Substitutions in an antibody Fv against a Bacillus Knr4/Smi1-like protein

A tryptophan in a loop was the most distinctive residue of the site examined on the target, a Knr4/Smi1-like domain-containing protein from Bacillus. Variants of an antibody Fv directed at this site were ranked in series, each candidate being made from the running best and compared with it. Every structure and binding outcome described here was computed, and none was measured.

Target sequence: MTEEEFRAAEKSLRASFPKAYKRLLHKKNPAEIGEWIFFPIREQGRLQKTWDDVIRQNSVCREESMPDDMIVIADNGTGDKLCLKKADGVMEETVYLWDHETAGVELYAAAIGELIENEKE

Starting design: VH: EVQLVESGGGLVQPGGSLRLSCAASGFTFSHSDMNWVRQAPGKGLEWVGEIMSKYYSYTTHYAESVKGRFTISRDDSKNSLYLQMNSLKTEDTAVYYCAREDASFRNNRLLNVGFDPWGQGTTVTVSS VL: DIVMTQTPLSLSVTPGQPASISCKSSQSLLDSYGRNRLNWVLQKPGQSPQRLIYEASYRFSGVPDRFSGSGSGTDFTLKISRVEAEDVGVYYCMQTYDGYTFGQGTKLEIK

Here is the predicted structure of the unmutated complex.
């Protein structure tokens, strides 16, 4: 994927991604950490393979109960989501879990780097 | 209640131009990715191109057979989709459908499942 | 890119009898999530296309259970267990793995 494709997602979401997120998706798109599959950044050369992208998941496919300041970045096939908190045009590094049964939000990892370490057994 | 209605078809000579319109109602048009699909007489269906929603800054994509000759545009304030066809060839003769990209949700994953709804179609004949 | 080949191109079926339509793709339609990116679409006479099956085997809401899809990778089949008069039309397979490509269509007629 290109920086232009990354910036298109940031423009649509009105916030910049953390550096750790960008490194993860540059390495593999879509990315995986343990059971978590990250929504891809849409690639012009791979439109159908990146169809279910982070823009779509935070626009027309967004859960009604999702707090307005949360950007959904991954799911694990159960309905639960990982989110980053958006503040003043920036997505913060803290990773939150959105629980699909309760709609509750709780701290999951301090950053993507910690999420990677936690999923190593 | 969800409807797409095409218009603007007709008879045109090779090398000519024609502009098709598609009027949408019954859904939030500005949120939807929209497509043109055509069907030549006695032939199968062929995808022509797409225009993405406002969330993707209205980016367009085209089939190789029409690239450089056809332009898709939209006006969300009028719930309208357009196909500008230039440098028309006899092989462009077809019924042209507008169609909304559709998705299904299974096992907590979203999947592109083609198109719903389709318009009724408008006929373009390119002939001397 | 991906070529979709349907057989037969035409069927004539007595009401109440089964029908089977084959669709083959030039490359695998199985994505990295294990989903077959293959749909079936019906175009009844004088009508626009309408959806039937997604992911090779899942019926859309409102599609009768006499329609069933099967197959994986490159070889797919649509079956109608007992054909009814309303099933007349042209059946298309369509891939959504890389762009959108339709098969040639299979015309189903009642004898």
């Amino acid at each position: 994927m290109t920086e232009e494709e990354f910036r298109a997602a940031e423009k649509s979401l009105r916030a910049s991604f953390p550096k750790a997120y960008k490194r993860l998706l540059h390495k593999k798109n879509p990315a995986e950490i343990g059971e978590w599959i990250f929504f891809p950044i849409r690639e012009q050369g791979r439109l159908q393979k990146t169809w279910d992208d982070v823009i779509r998941q935070n626009s027309v496919c967004r859960e009604e109960s999702m707090p307005d300041d949360m950007i959904v970045i991954a799911d694990n096939g159960t309905g639960d989501k990982l989110c980053l908190k958006k503040a003043d045009g920036v997505m913060e590094e803290t990773v939150y879990l959105w629980d699909h049964e309760t709609a509750g939000v709780e701290l999951y990892a301090a950053a993507i780097g910690e999420l990677i370490e936690n999923e190593k057994e | 209640e969800v409807q797409l209605v095409e218009s603007g078809g007709g008879l045109v000579q090779p090398g000519g131009s024609l502009r098709l319109s598609c009027a949408a109602s019954g859904f939030t048009f500005s949120h939807s990715d929209m497509n043109w699909v055509r069907q030549a007489p006695g032939k199968g269906l062929e995808w022509v191109g797409e225009i993405m929603s406002k969330y993707y800054s209205y980016t367009t994509h085209y089939a190789e057979s029409v690239k450089g000759r056809f332009t898709i545009s939209r006006d969300d304030s009028k719930n309208s989709l357009y196909l500008q066809m230039n440098s028309l060839k006899t092989e462009d003769t077809a019924v042209y459908y507008c169609a909304r990209e559709d998705a299904s949700f299974r096992n907590n994953r979203l999947l592109n499942v083609g198109f719903d709804p389709w318009g009724q179609g408008t006929t373009v004949t390119v002939s001397s | 890119d991906i070529v979709m080949t349907q057989t037969p191109l035409s069927l004539s079926v007595t009401p109440g009898q089964p029908a089977s339509i084959s669709c083959k793709s030039s490359q695998s339609l199985l994505d990295s999530y294990g989903r077959n990116r293959l749909n079936w679409v019906l175009q009844k006479p004088g009508q626009s296309p309408q959806r039937l099956i997604y992911e090779a085997s899942y019926r859309f809401s409102g599609v009768p259970d006499r329609f069933s899809g099967s197959g994986s990778g490159t070889d797919f089949t649509l079956k109608i267990s007992r054909v009814e008069a309303e099933d007349v039309g042209v059946y298309y397979c369509m891939q959504t793995y890389d762009g959108y490509t339709f098969g040639q269509g299979t015309k189903l007629e009642i004898k």

Residues are numbered sequentially along each chain rather than by an antibody scheme, and binder residues are marked VH or VL. In the starting model, CDR-H3 gathered around the tryptophan, target W51, through VH E101, A103, L110 and N112. Nearby, VH D33 and VH E101 formed salt bridges with target R56, while VH R109 paired with target D75. CDR-H2 rested against target R42, D53, I55, S59 and V60, and the framework residue VH H61 met target Q44 and L47. Tyrosines of VL reached target I37, Q48 and K49.

The first candidate, VH N112->L in CDR-H3, was predicted to impair binding. The asparagine had hydrogen-bonded to target Q48 while lying against target W51, and with leucine the Fv could not be placed confidently. Leucine is similar in size but has no polar group, so the amide's bond to the glutamine may have been what was missed. The starting design remained the running best.

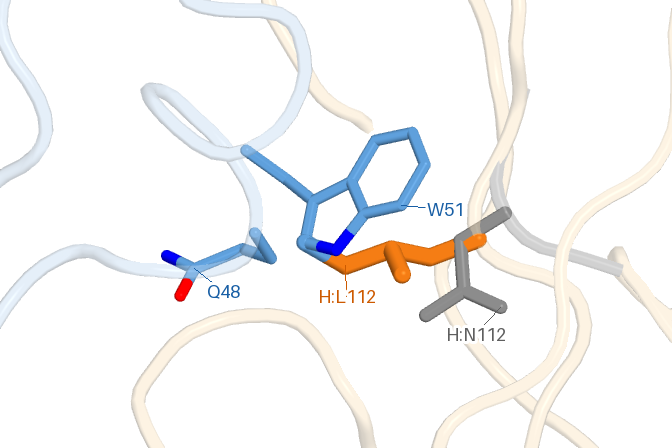
VH N112->L beside target Q48 and W51, with the old side chain in gray, the new one in orange and the target's residues in blue. In every panel, a dashed line is a polar contact in that particular model; a bond that most other predictions lack is treated as absent in the text.

The paired substitutions VH Y55->I + VH E101->W gave weaker predicted binding. In CDR-H2, the tyrosine had covered target S59 and V60 and made a backbone hydrogen bond with target S12. In CDR-H3, the glutamate had hydrogen-bonded to target W51 and paired with target R56. No reliable complex emerged for the variant. Either the loss of the ring or the exchange of an acid for a bulky indole could have been responsible, and the two effects could not be separated.

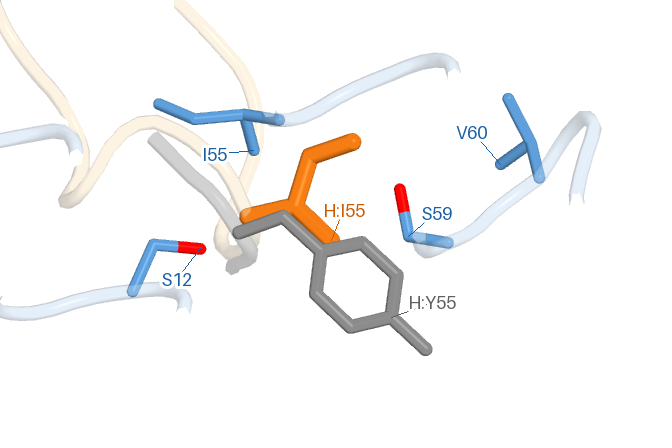
VH Y55->I shown with target S12, I55, S59 and V60.

For VH Y56->L, also in CDR-H2, the predicted effect was negative. This tyrosine had lain against target R42, D53 and I55 and hydrogen-bonded to the aspartate, whereas the leucine variant had no well-defined position on the target. Leucine offers neither a flat face for an arginine nor a donor for a carboxylate, which probably made it a poor match for this charged patch.

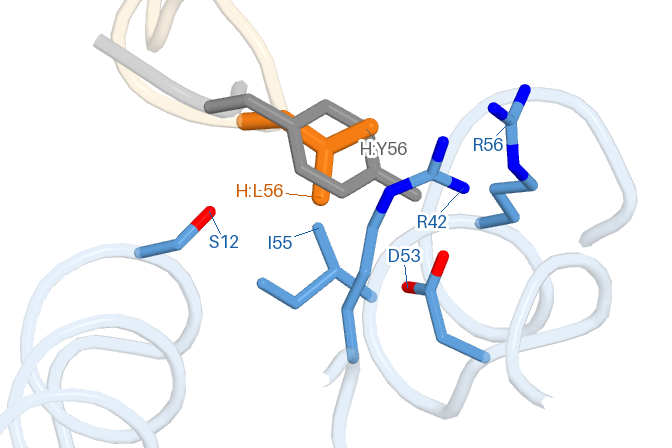
VH Y56->L among target S12, R42, D53, I55 and R56.

With VH N108->G, the Fv was less likely to bind, by the model. This CDR-H3 asparagine had fitted against the target loop from G77 to G79, hydrogen-bonding to the backbone of G77 and T78. Glycine-rich loops leave their backbone accessible, and a small amide is well suited to engaging it. Removing the side chain left the docking uncertain, plausibly because those bonds were lost and CDR-H3 became more flexible.

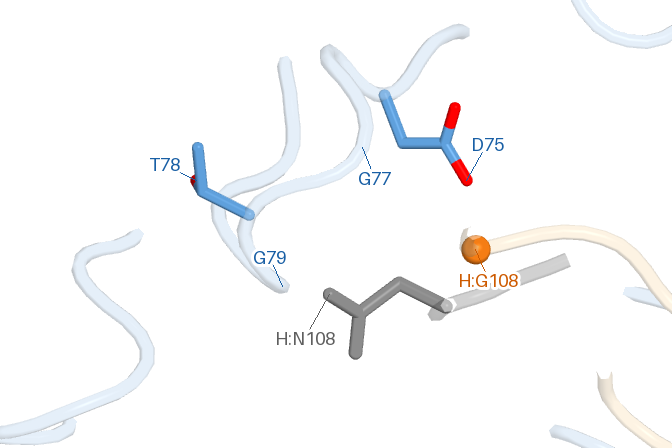
VH N108->G next to target D75, G77, T78 and G79.

In CDR-H1, VH D33->W was predicted to be damaging. The aspartate had formed a salt bridge with target R56, and no dependable arrangement was found once it was replaced. Tryptophan removed the charge and added considerable bulk at the same time, so this candidate alone could not show which change mattered.

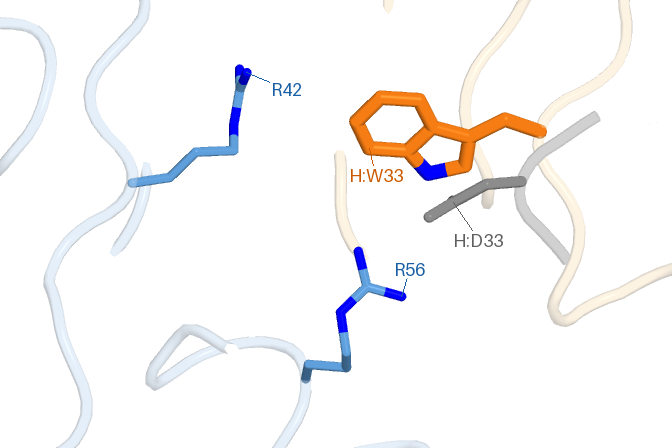
VH D33->W with target R42 and R56.

Predicted binding was weaker with VH H31->Y, in the same loop. The histidine had rested on target V60, but the tyrosine variant was modelled with too little confidence for its contacts to be read. A tyrosine can pack well on a valine in principle, so the result suggested that a larger ring fitted this particular position poorly.

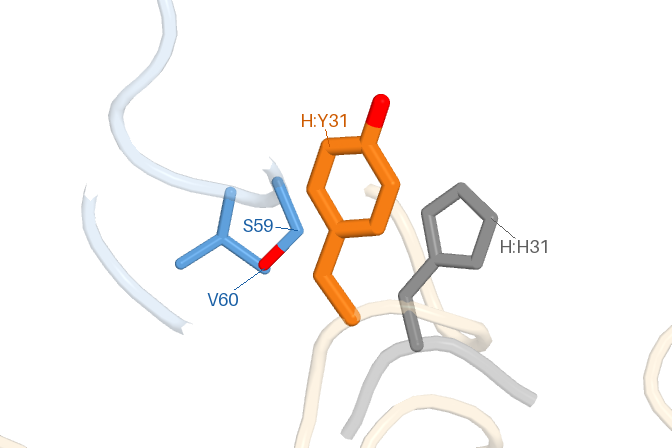
VH H31->Y near target S59 and V60.

The substitution VH E101->D was predicted to impair binding. The glutamate had reached both target W51 and target R56, and with aspartate the model did not settle on a complex. Because the charge was preserved and the side chain was only a methylene shorter, the likeliest explanation was a loss of reach. The running best was still the starting design.

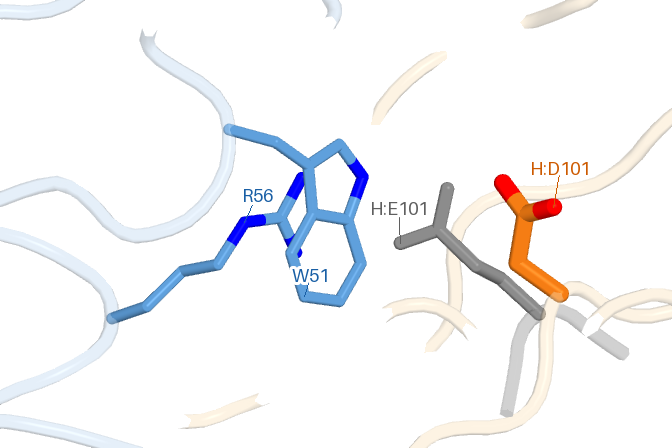
VH E101->D alongside target W51 and R56.

VH H31->D was predicted to be tolerated, ranking about level with the running best. Aspartate lay against target V60 as histidine had, which indicated that this contact did not require a ring. With no clear gain, the substitution was not adopted in this comparison.

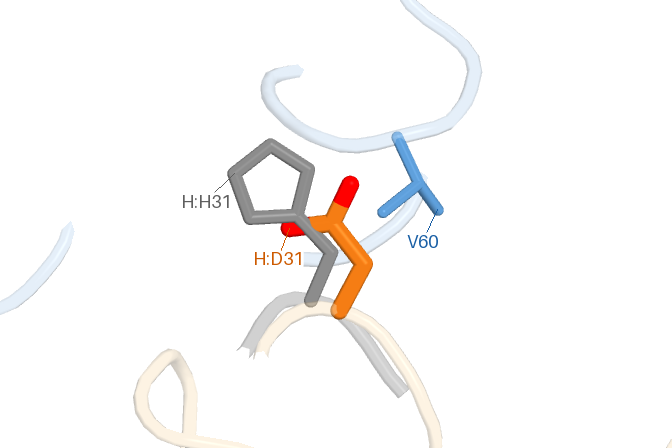
VH H31->D beside target V60.

In CDR-L3, VL T96->L was predicted to be advantageous. Both threonine and leucine only grazed target Q48, so the contacts did not explain the gain. Leucine may have improved packing within the Fv and steadied the loop bearing VL Y97 and VL Y100, although this was conjecture. The candidate became the running best.

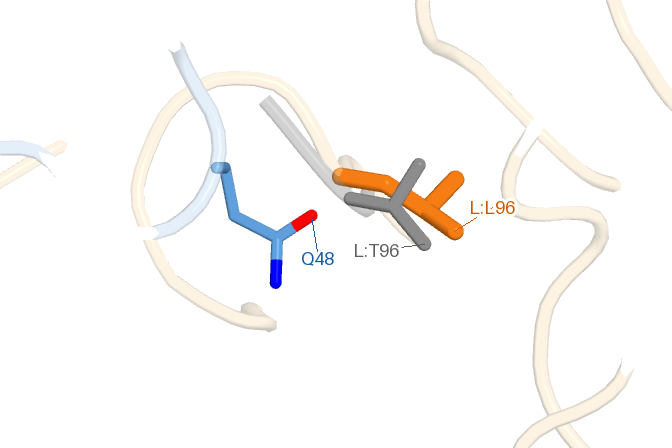
VL T96->L with target Q48.

VH H31->D was then made on the design carrying VL L96, and here predicted binding was stronger. The contact was again with target V60, before and after, and offered no reason why a previously neutral substitution should now help. The effect may have depended on the background, or may partly have reflected variation between predictions. The aspartate was carried forward together with VL L96.

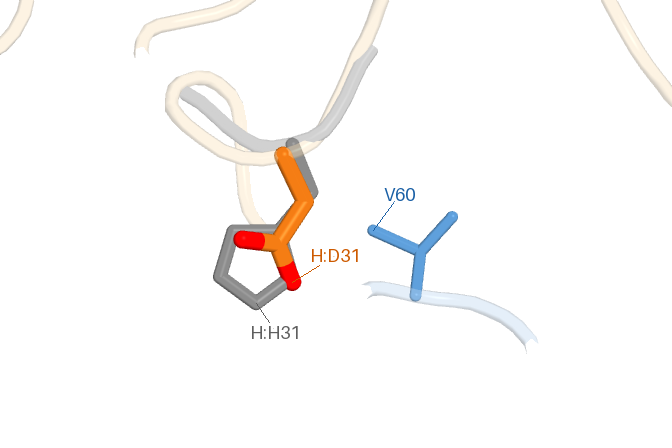
Close-up of VH H31->D and target V60.

VH Y56->F had a strongly negative predicted effect. In the running best, the tyrosine lay against target R42, D53 and I55 and hydrogen-bonded both to target D53 and to the backbone of target R56. Phenylalanine kept the ring and lacked only the hydroxyl, yet no credible complex was obtained. Taken with the leucine variant, this pointed to the hydroxyl as a key feature of the position, for which hydrophobic packing alone was apparently no substitute.

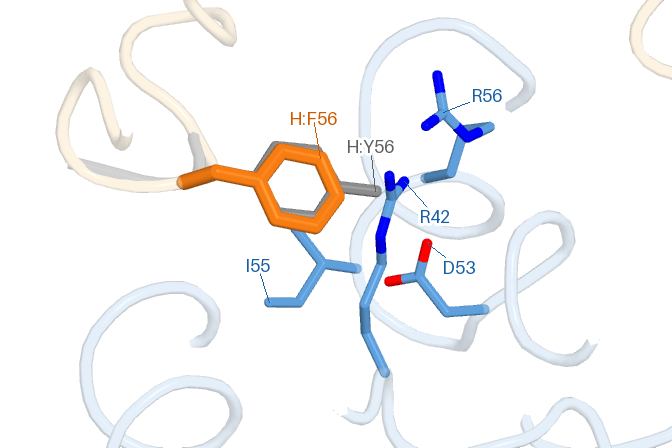
VH Y56->F amid target R42, D53, I55 and R56.

The next candidate, VL S32->Y in CDR-L1, was predicted to improve binding. Serine had made no consistent contact with the target, whereas tyrosine reached target P30 and I37 and hydrogen-bonded to target E32. The gain probably came from extending the interface with a side chain that matched this mixed surface, offering a ring to the proline and isoleucine and a hydroxyl to the glutamate. VL Y32 joined the running best.

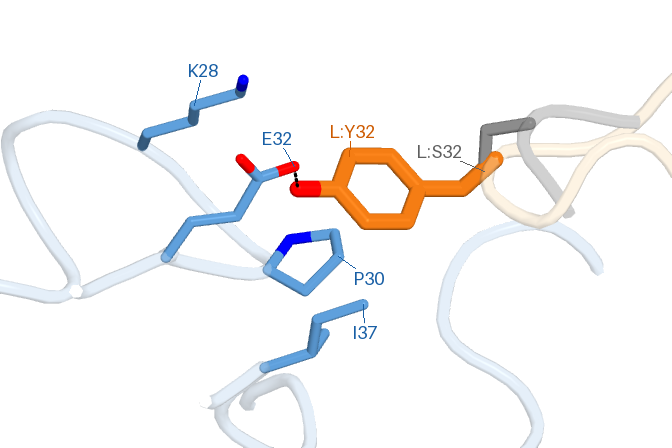
VL S32->Y with target K28, P30, E32 and I37.

By the model, VH D31->F made the Fv far less likely to bind, and it was not kept. Phenylalanine still touched target V60, but elsewhere a salt bridge between VH E50 and target R42 disappeared. The ring may therefore have shifted the way VH sat on the target. Both tyrosine and phenylalanine had now fared badly here, consistent with a position that accommodated histidine or aspartate more easily than a larger aromatic group.

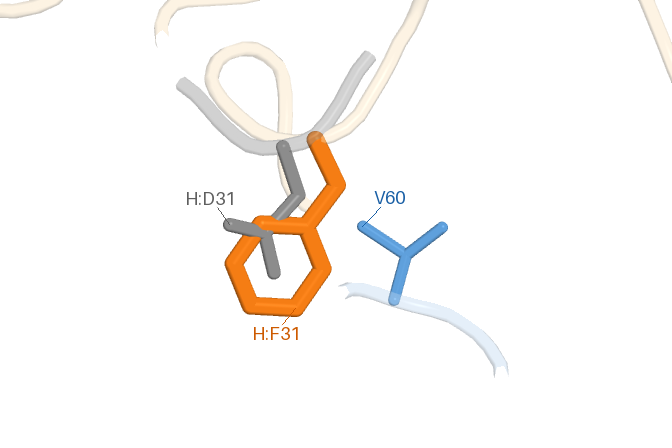
VH D31->F next to target V60.

Predicted binding was much stronger with VH S53->N + VH A103->M. In CDR-H2, the serine had lacked any lasting contact and the asparagine only brushed target V60. In CDR-H3, the alanine had touched target W51, and the methionine kept that contact while extending to target C61. A long, flexible, nonpolar side chain suits the space beside a tryptophan and a cysteine, so fuller packing was a plausible cause. Neither substitution was examined alone, however, and the credit belonged to the pair. Both were carried forward.

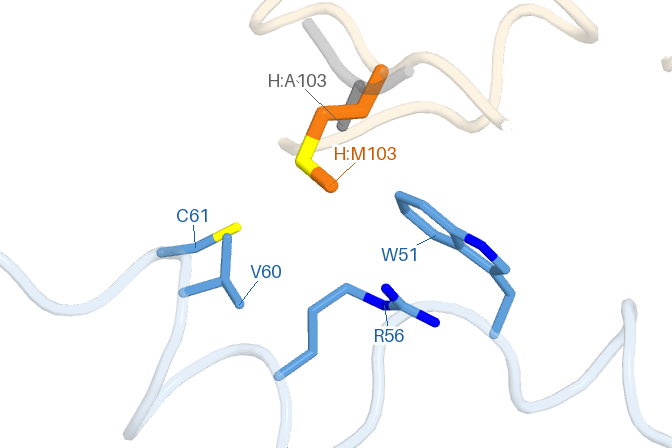
VH A103->M shown with target W51, R56, V60 and C61.

VH D33->Y left predicted binding about unchanged. The aspartate's salt bridge with target R56 gave way to packing of the tyrosine against that arginine. Meanwhile VH E101 regained its own salt bridge to target R56, which had lapsed in the running best, and this may have compensated. An acid at VH position 33 thus seemed dispensable in this design, and the earlier tryptophan may have suffered from its greater bulk or from a less forgiving background. The aspartate was retained.

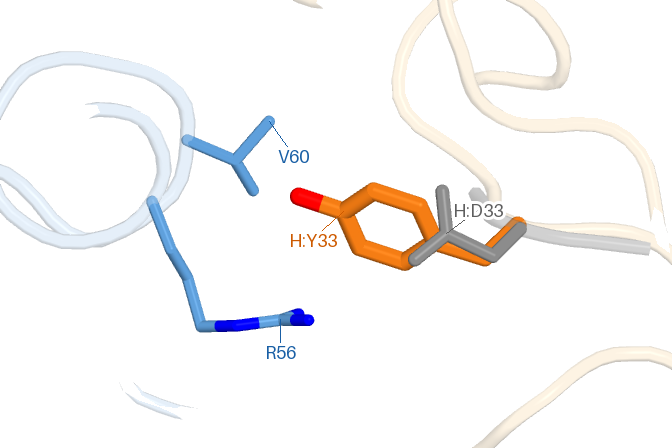
VH D33->Y near target R56 and V60.

In CDR-H2, VH S57->K was predicted to be damaging and was set aside. The serine had made only glancing contact with target K11, and the lysine found no stable partner. Repulsion between the two lysines was a reasonable inference, although such sparse contacts could not establish it.

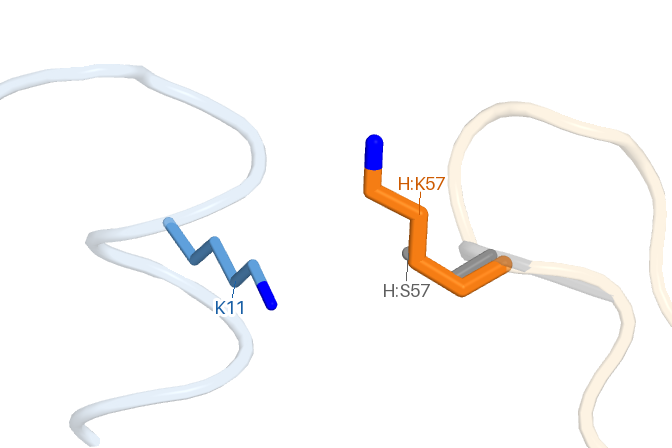
VH S57->K beside target K11.

For VH E101->R, the predicted effect was roughly neutral, and the running best stayed as it was. Arginine still lay against target W51 but lacked the glutamate's hydrogen bond, and VH M103 lost its contact with target C61. Tolerance of a charge reversal, set against the result for aspartate, suggested that a long, flexible side chain mattered more here than a negative charge. That reading was tentative, since aspartate and tryptophan had been tried on the starting design, the latter only as part of a pair.

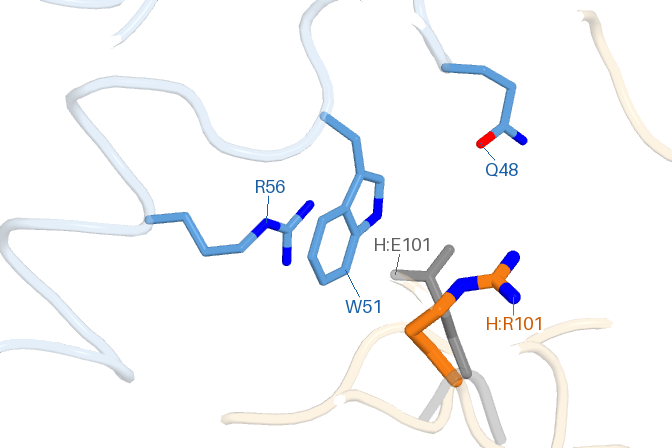
VH E101->R with target Q48, W51 and R56.

The best design overall carried VH H31->D + VH S53->N + VH A103->M + VL S32->Y + VL T96->L. Its predicted binding was far stronger than that of the starting design, and its interface was modelled with confidence.

Final design: VH: EVQLVESGGGLVQPGGSLRLSCAASGFTFSDSDMNWVRQAPGKGLEWVGEIMNKYYSYTTHYAESVKGRFTISRDDSKNSLYLQMNSLKTEDTAVYYCAREDMSFRNNRLLNVGFDPWGQGTTVTVSS VL: DIVMTQTPLSLSVTPGQPASISCKSSQSLLDYYGRNRLNWVLQKPGQSPQRLIYEASYRFSGVPDRFSGSGSGTDFTLKISRVEAEDVGVYYCMQLYDGYTFGQGTKLEIK

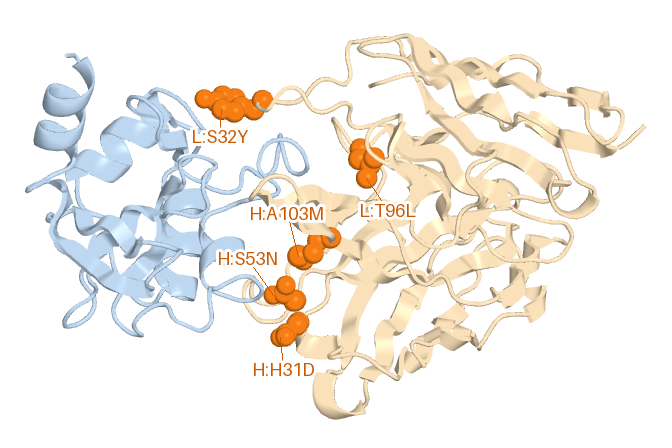
The whole final complex, with the target in pale blue, the binder in pale orange and the side chains that differ from the start as orange spheres.

Taken together, the predictions favored a binder that surrounded target W51 with CDR-H3. This meant a long side chain at VH position 101 and nonpolar residues reaching toward target C61, supplied by VH L110 and by VH M103, the latter introduced alongside VH N53. Around this core they favored specific polar groups: the hydroxyl of VH Y56 at target D53, the amide of VH N112 at target Q48, and the amide of VH N108 against the backbone of target G77. In the best model, VH D33, E50 and R109 complemented the charges of target R56, R42 and D75, respectively, although tyrosine was also accepted at VH position 33.

At the margins, the predictions favored tyrosine at VL position 32 to cover target P30, E32 and I37, aspartate at VH position 31 beside target V60, and, for reasons the contacts left unclear, leucine at VL position 96. They disfavored phenylalanine or tyrosine at VH position 31, lysine at VH position 57 and, at least in the starting design, tryptophan at VH position 33 or a shortened side chain at VH position 101. Every substitution that removed the hydrogen-bonding group of VH Y56, VH N108 or VH N112 was predicted to weaken binding.